An antibody Fv against the toxin RelE

The binder covers a patch of the Listeriaceae addiction module toxin RelE where a strand near the N-terminus lies beside lysine-rich helices. This surface offers backbone for hydrogen bonding, a cluster of hydrophobic side chains, and charges of both signs. All structures and binding effects here are inferred by computation, not measured.

Target: MKYDIELTNLAAKQLKKMDGSVKQMLLKGIKRLAERGDTIGKPLGGELAGCRELKFRADGLRLIYTMDNGKIVITILTIAKREDDVVFQMALNELKKEIAAAWSSSR

Starting Fv: VH: QVQLQESGAGLVKPSETLSLTCGVAGGINDDSFYSWIRQPPGKGLEWIGEIIGDLIRNYNPSLKSRVTISVDTSKSQFSLKLSSVTAADTAVYYCARSESLRKRNYVFAYWGQGTLVTVSS VL: DIQMTQSPSILSASVGDRVTITCRASQSIKNGLAWYQQKPGKAPTLVIYDANKLASGVPSRFSGTESGTEFTLTISSLQPDDFATYYCQQTDDSPPTFGQGTKLEIK

Backbone model:
């Protein structure tokens, strides 16, 4: 099943600021994520349980995402360089916004 | 030559779903951003959201809970659904294309002609 | 979200006048600013991008400048076709945001 991909506004900003070659690599990885996101990402734990990460080793980038199998949607929370736990804090902040938005409305 | 054309119902009842389609002459491509932008009568412009190529969606946080943008590449179309509408959603709705993902910004060089959607009981 | 504030809201001028419209961003956007012209009942059309670059087909009487977070659109010798509403838009951050508009009217 092919997932639809959504970006948070943070992730969209991060993607659009990437240089052209990095951006093309990320877009290719996101296409793979849409097709295989339930198998290719590394599960995360702790406060990010239920999220996954995809690594882009050549650029030191991490893409953190969640999945909604009921809607067949992957939400990319953040795309950033790993630096201590900064990328994971960004992901947690975005995840809290997504949960709050889901509680305030029913889709 | 890129041409965009909005279509859909011009009248929607409160609490129902607004549904519009944008036809893209020349087809949907992977390296462009396709957006929905609206303008309430006599007022300014509000960006609703975008789709990149046929896959990646990004929504205005103020509308995200009610917005779905989708694409049908076989028909060279992308669409907007806005659920649970109120009178505040009355606006001219435009589809637009930004030049290229490689330009790293939201410059809307191509716009449809716009279609008025009125939310009225 | 980055707020864009235009001034004035309404500008009355005569054919041949030099006019200037100002737009201020609530934070740095570098040169990420576009200007659009909109006539009644029509879609906006791009006039300026990257703060000071003319869009294709736009007459050279239009120009843009930037200084910090302040941006200007100048029309050096106003023509009848230039009476319209003008919007600035920051082009670099998500969500992209527009100014409230400046209506340029015949005096």
């Amino acid at each position: 099943m092919k997932y639809d991909i959504e970006l948070t506004n943070l992730a969209a900003k991060q993607l659009k600021k990437m240089d052209g070659s990095v951006k093309q690599m990320l877009l290719k990885g996101i296409k793979r994520l849409a097709e295989r996101g339930d198998t290719i990402g590394k599960p995360l734990g702790g406060e990010l349980a239920g999220c996954r990460e995809l690594k882009f080793r050549a650029d030191g980038l991490r893409l953190i995402y969640t999945m909604d199998n009921g809607k067949i949607v992957i939400t990319i929370l953040t795309i950033a360089k790993r630096e201590d736990d900064v990328v994971f804090q960004m992901a947690l902040n975005e995840l809290k916004k997504e949960i709050a938005a889901a509680w305030s409305s029913s889709r | 030559q890129v041409q965009l054309q909005e279509s859909g119902a011009g009248l929607v009842k409160p609490s129902e779903t607004l549904s519009l389609t944008c036809g893209v002459a020349g087809g949907i491509n992977d390296d462009s951003f396709y957006s929905w932008i609206r303008q309430p009568p006599g007022k300014g412009l509000e960006w609703i959201g975008e789709i990149i190529g046929d896959l990646i969606r990004n929504y205005n946080p103020s509308l995200k809970s009610r917005v779905t943008i989708s694409v049908d590449t076989s028909k060279s179309q992308f669409s907007l659904k806005l659920s649970s509408v109120t009178a505040a959603d009355t606006a001219v709705y435009y589809c637009a294309r930004s030049e290229s993902l490689r330009k790293r910004n939201y410059v809307f060089a191509y716009w449809g002609q716009g279609t008025l959607v009125t939310v009225s009981s | 979200d980055i707020q864009m504030t235009q001034s004035p809201s309404i500008l009355s001028a005569s054919v041949g006048d030099r006019v200037t419209i100002t737009c201020r961003a609530s934070q740095s956007i570098k040169n990420g600013l576009a200007w659009y012209q909109q006539k009644p009942g029509k879609a906006p059309t791009l006039v300026i991008y990257d703060a000071n670059k003319l869009a294709s087909g736009v007459p050279s009487r239009f120009s843009g400048t930037e200084s910090g977070t302040e941006f200007t659109l100048t029309i050096s010798s106003l023509q009848p076709d230039d009476f319209a509403t003008y919007y600035c838009q920051q082009t670099d951050d998500s969500p992209p945001t527009f100014g409230q508009g400046t209506k340029l009217e015949i005096k």

Numbering is sequential along each chain. Binder residues are marked HC (heavy chain) or LC (light chain), and unmarked residues are the target's. Initially, HC R57 in CDR-H2 pairs with the target strand, HC L55 and HC I56 meet the hydrophobic cluster, and HC E50 and LC D93 form salt bridges with K16 and K13, respectively. Each round modifies the incumbent, the best design so far.

Round 1 makes the CDR-H1 substitution HC F33M, which is predicted to be neutral. Methionine rests against K16 as phenylalanine does, suggesting that this contact needs no aromatic ring. The starting design remains the incumbent.

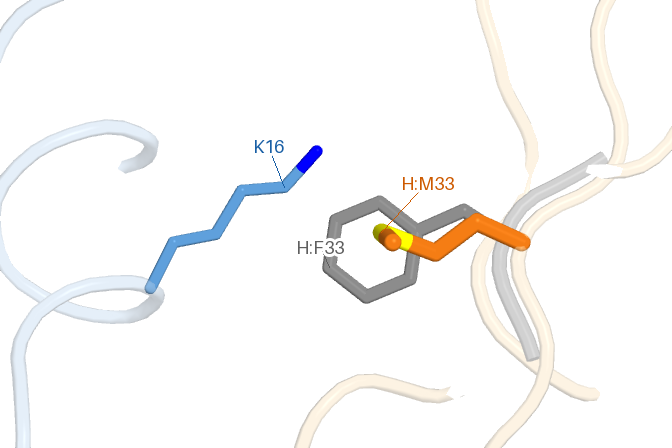
HC F33M beside target K16, with the old side chain gray, the new one orange and the target blue. Each close-up shows one of several predicted models, with close polar atoms joined by dashes; a bond that most other predictions lack is treated as absent in the text.

Round 2 combines HC F33Y, HC L55E and HC R57K, and predicted affinity holds level. Tyrosine keeps the K16 contact, while lysine preserves the D4 salt bridge and the backbone hydrogen bonds to I5 and L7. Glutamate gives up I5 and I30 but stays against K31. The set is not adopted.

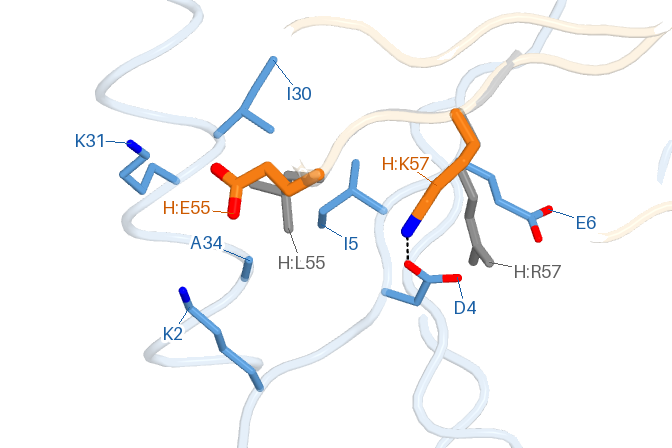
HC R57K and HC L55E with target D4, I5, I30 and K31.

Round 3 tries HC R57A, which is expected to reduce affinity. Alanine cannot make arginine's salt bridge to D4, but the variant has no reliable modelled position on the target, so the cause remains uncertain.

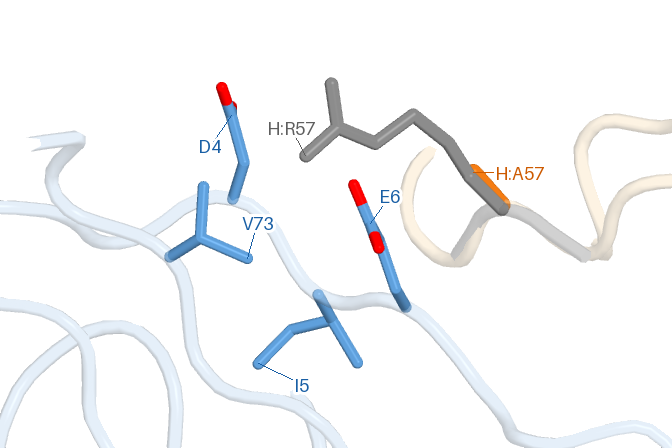
HC R57A with target D4, I5 and E6.

In round 4, with HC I56F, HC R57F, HC Y59N and HC L101D, the modelled interaction gets much weaker. The replaced residues touch the strand from D4 to L7, along with K23, L27 and I30, and their successors cannot be placed confidently. Crowding by a ring or a charge near hydrophobic L27 could contribute, but neither is tested alone.

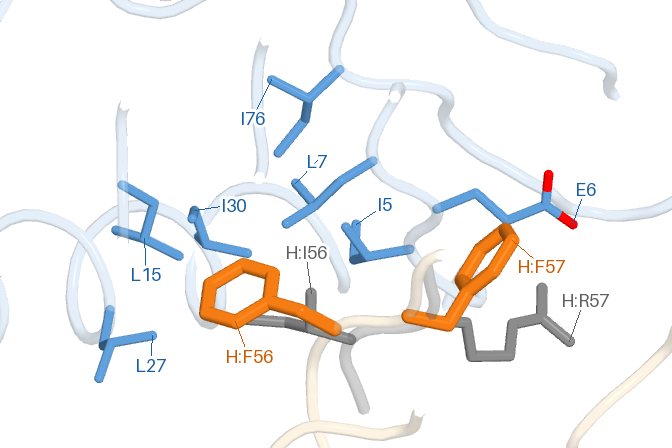
HC I56F and HC R57F, overlaid on the earlier pose, with target I5, E6, L7 and I30.

Round 5 introduces HC I56A, and predicted affinity increases. Isoleucine contacts I5, L7 and I30, whereas alanine reaches only I5. Elsewhere, HC S100 gains a backbone hydrogen bond to K23 and LC D92 a salt bridge to K17. A smaller side chain may let the whole Fv settle more favorably, even at the cost of local packing. This variant becomes the incumbent.

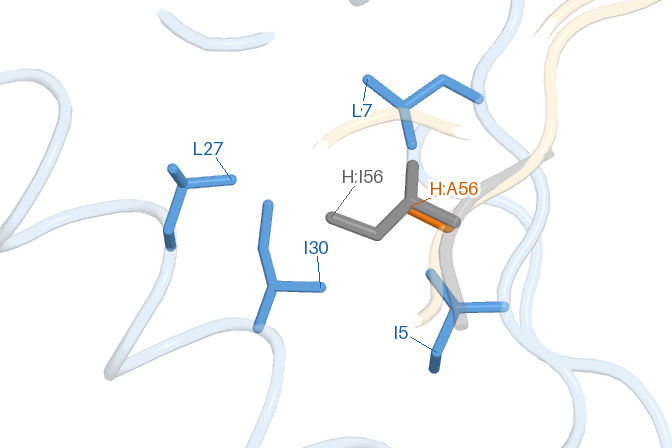
HC I56A with target I5, L7, L27 and I30.

Round 6 brings together HC D54P, HC Y59Q and LC S94P, and is predicted to be strongly deleterious. Glutamine only grazes E6 and N9, where tyrosine provides packing and a backbone hydrogen bond. LC P94 touches N9 and K13 but lacks serine's hydrogen bond to N9, and the LC D92 salt bridge disappears. HC position 54 has no stable contact either way, although proline could distort its loop.

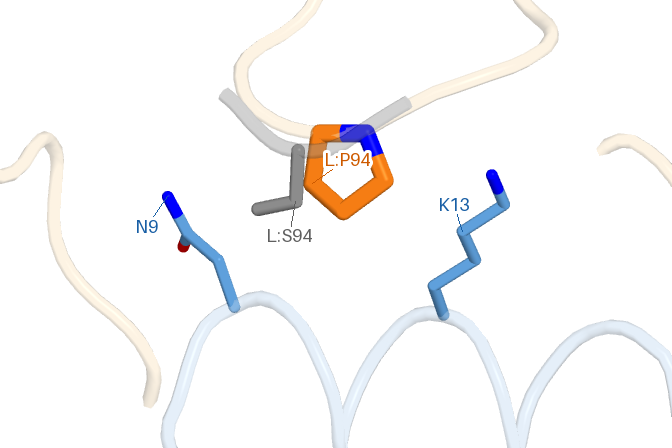
LC S94P with target N9 and K13.

Round 7 applies HC I52D, HC L55E, HC A56N and HC R102P, and predicted affinity decreases sharply. No dependable pose emerges. The first three put charged or polar groups where the incumbent packs against A12, I5, I30 and K31. Burying such groups is generally costly, though the CDR-H3 proline may also matter.

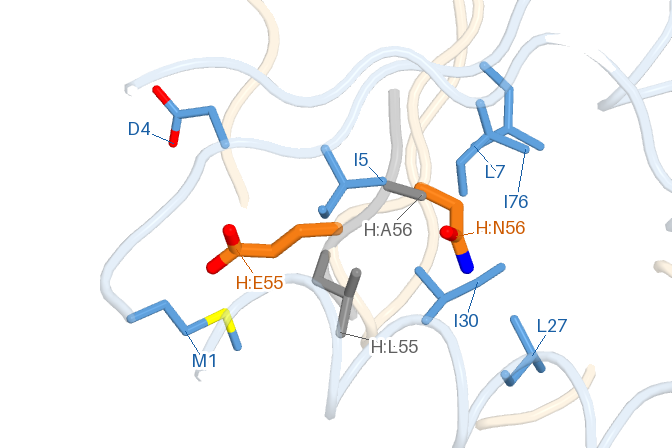
HC A56N and HC L55E, overlaid on the earlier pose, with target I5, L7 and I30.

Round 8 tests HC R57P alone, and the modelled interaction gets far weaker. Arginine here hydrogen bonds through its backbone to I5 and L7, besides pairing with D4. Proline has no amide hydrogen to donate, so broken strand pairing is a likely cause, although the variant's placement is uncertain.

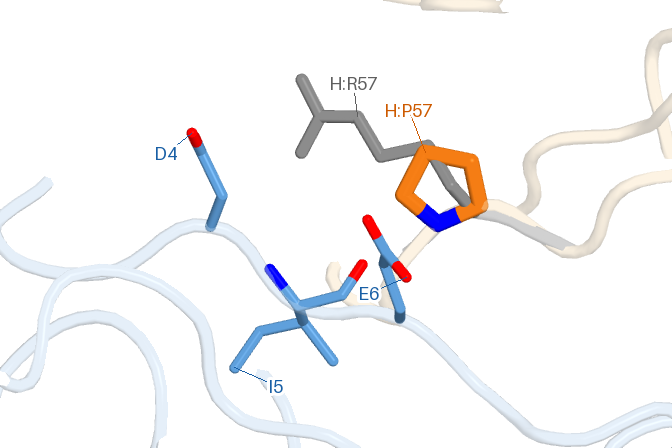
HC R57P, overlaid on the earlier pose, with target D4, I5 and E6.

Round 9, with HC F33Y, HC I52L and HC N58R, is expected to reduce affinity greatly. In the incumbent, HC F33 lies against K16 and K23, HC I52 and HC N58 touch A12, and HC N58 hydrogen bonds to N9. A long arginine may fit poorly there, but without a trustworthy pose no one substitution can be blamed.

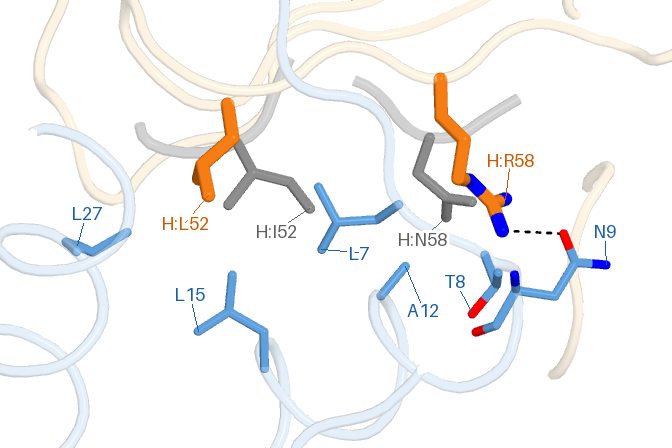
HC N58R and HC I52L with target N9, A12, L15 and L27.

Round 10 makes HC L55E, HC R57P, HC N105P and LC A55Q, and predicted affinity decreases steeply. The new contacts are unresolved. HC N105 only brushes K16 beforehand and LC A55 has no steady partner, while HC R57P, already strongly unfavorable alone, could account for the result.

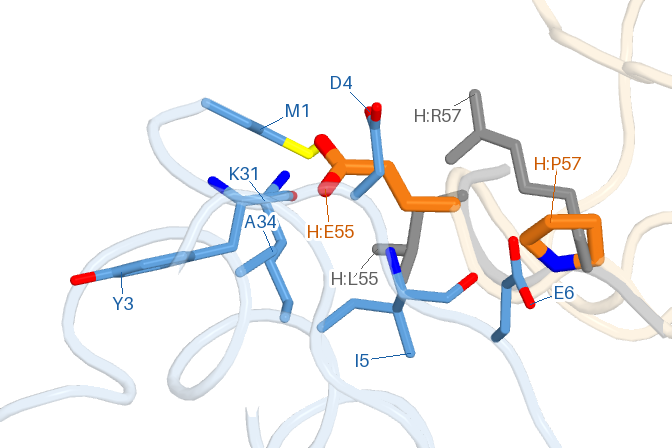
HC L55E and HC R57P, overlaid on the earlier pose, with target D4, I5 and K31.

Round 11 combines HC S32A, HC R57K, HC L101Y and LC P96Y, and is predicted to be beneficial. Lysine retains the strand pairing and D4 salt bridge, and LC Y96 adds a hydrogen bond to K16 where proline has no steady contact. Neither HC A32 nor HC Y101 engages the target consistently. HC D31 gains a backbone hydrogen bond to K23, HC I52 reaches L27 and HC A56 reaches L7, while HC contacts with N9 are lost. Credit cannot be divided, and all four substitutions enter the incumbent.

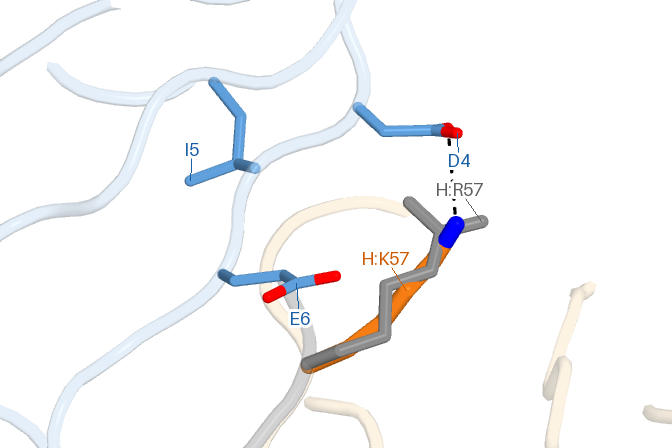
HC R57K with target D4, I5 and E6.

In round 12, HC A56V makes the modelled interaction weaker. Valine touches I5 and L7 just as alanine does; HC L55 gains I30, and HC D31 loses its bond to K23. These contacts do not clearly explain the decline, but together with round 5 it suggests that branched bulk fits poorly here.

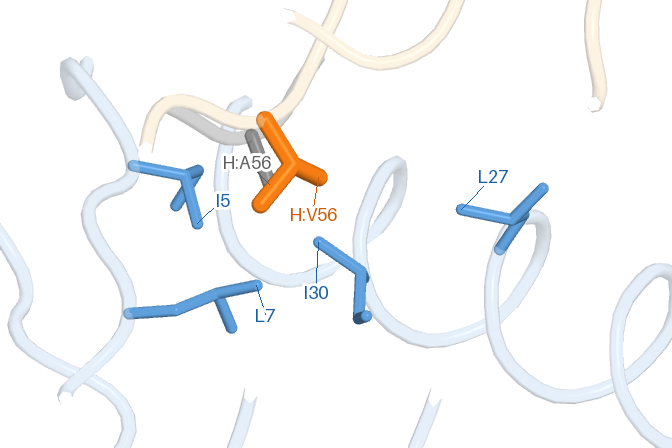
HC A56V with target I5, L7, L27 and I30.

Round 13 introduces HC N29S, HC G53D, HC A56N and HC K103G, a set predicted to be highly deleterious. The complex cannot be modelled with confidence. Of the replaced residues, only HC A56 packs firmly, against I5 and L7. A larger, polar asparagine may suit that spot badly, though removing and adding glycines could also reshape the loops.

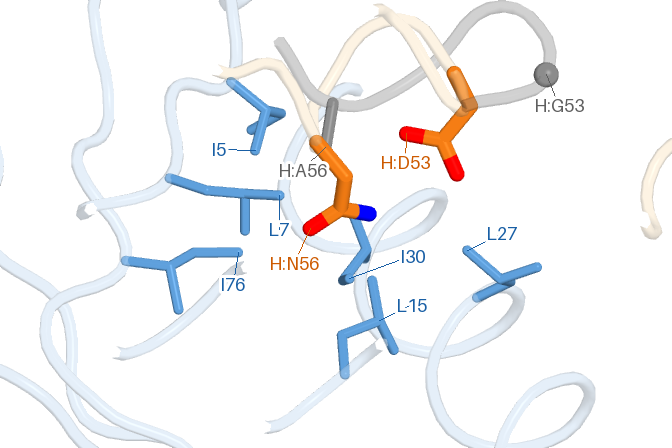
HC A56N and HC G53D, overlaid on the earlier pose, with target I5, L7 and L27.

Round 14 tries HC K57S, and predicted affinity is essentially unchanged. Serine loses the D4 salt bridge yet keeps the backbone bonds to I5 and L7. Contacts form between HC N58 and N9 and between LC D93 and K13, while HC D31 and LC S94 lose backbone hydrogen bonds. The salt bridge thus looks dispensable in this background, so lost charge alone may not explain round 3. The incumbent keeps lysine.

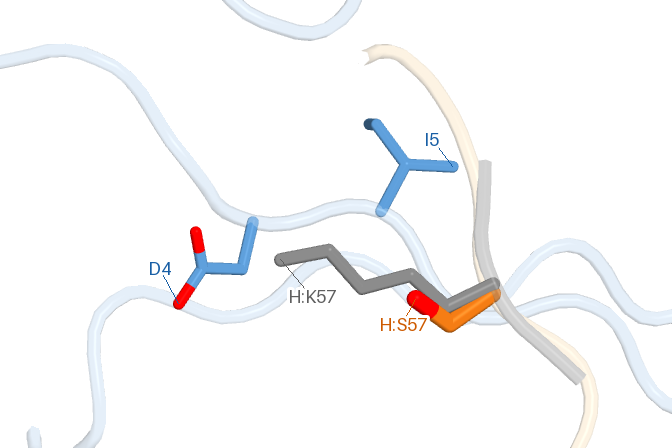
HC K57S with target D4 and I5.

Round 15 makes HC F33Y by itself and is predicted to be neutral. Either ring leans on K16, and the added hydroxyl finds no new partner. The HC D31 bond to K23 lapses without evident cost. The incumbent stands.

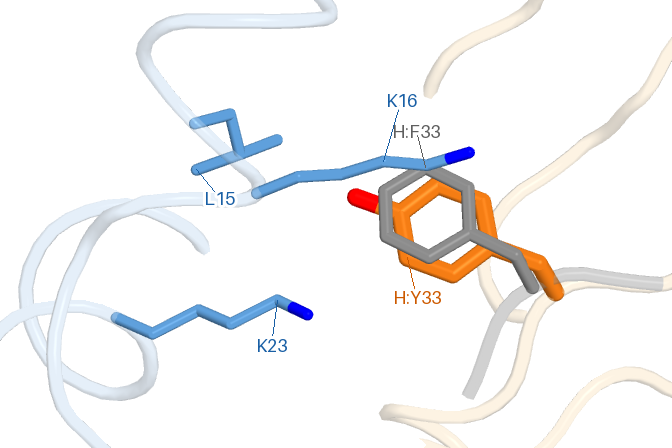
HC F33Y with target L15, K16 and K23.

Round 16 tests HC A56W, which is expected to reduce affinity severely. No convincing pose is found. Tryptophan probably cannot fit where alanine's methyl group meets I5 and L7, however hydrophobic those neighbors are.

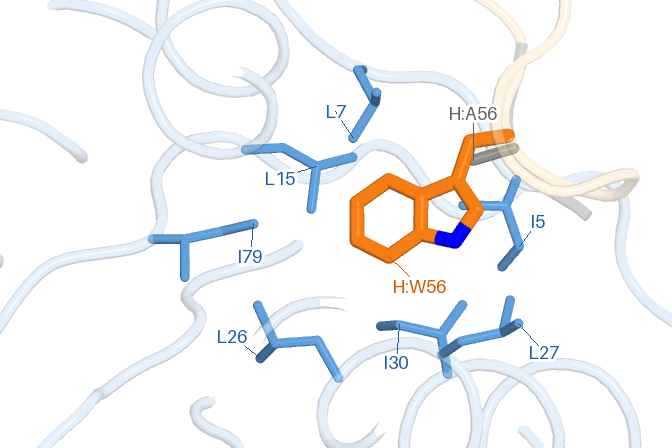
HC A56W with target I5, L7, L27 and I30.

Round 17 joins HC F33Y, HC L55V and LC G32D, and the modelled interaction gets stronger. Valine keeps M1 and K31 and trades L27 for I30. HC Y33 now only skims K16 and K23, and LC D32 brings a negative charge loosely near K16. Elsewhere, HC D54 gains a salt bridge to K31, HC N58 a hydrogen bond to N9, and HC Y101 packing with K23, while HC E50 loses its K16 salt bridge and HC A56 its I5 contact. Since HC F33Y alone is neutral, the gain probably involves one or both of the others. All three are kept.

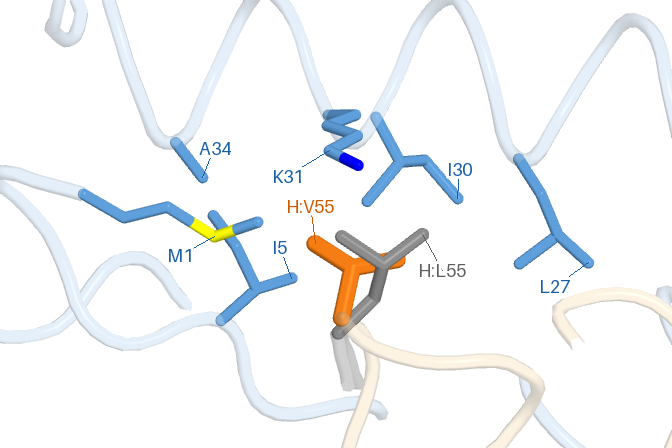
HC L55V with target M1, L27, I30 and K31.

This last incumbent is the best design overall, with predicted affinity far above the start. It carries HC S32A, HC F33Y, HC L55V, HC I56A, HC R57K, HC L101Y, LC G32D and LC P96Y.

Final Fv: VH: QVQLQESGAGLVKPSETLSLTCGVAGGINDDAYYSWIRQPPGKGLEWIGEIIGDVAKNYNPSLKSRVTISVDTSKSQFSLKLSSVTAADTAVYYCARSESYRKRNYVFAYWGQGTLVTVSS VL: DIQMTQSPSILSASVGDRVTITCRASQSIKNDLAWYQQKPGKAPTLVIYDANKLASGVPSRFSGTESGTEFTLTISSLQPDDFATYYCQQTDDSPYTFGQGTKLEIK

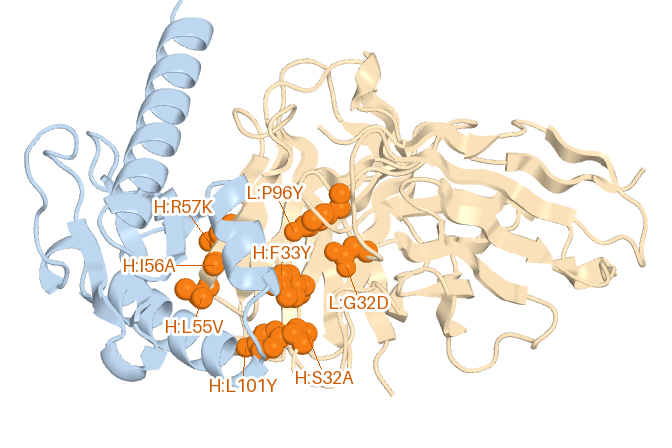
The final complex, with the target pale blue, the binder pale orange and side chains that differ from the start as orange spheres.

The predictions favor a binder built around CDR-H2 pairing with the target strand. HC position 57 needs a backbone able to bond with I5 and L7: arginine, lysine and serine serve, while alanine fares worse and proline far worse. HC position 56 does best with a small alanine, ahead of isoleucine, valine and especially tryptophan. Around it, the best design uses aliphatic HC I52 against L15 and L27, and HC V55 against M1, I30 and K31.

The supporting contacts are less directly tested. HC D54 and LC D92 offer acids to K31 and K13, HC K64 meets E6 and E98, and HC N58 and LC S94 hydrogen bond to N9. HC Y101 covers K23 and L27, and HC Y106 and LC Y96 lie against K16, near which HC position 33 tolerates phenylalanine, methionine or tyrosine. The predictions argue against proline in the paired strand, bulk at HC position 56, and sets of substitutions that put several polar groups into the hydrophobic cluster.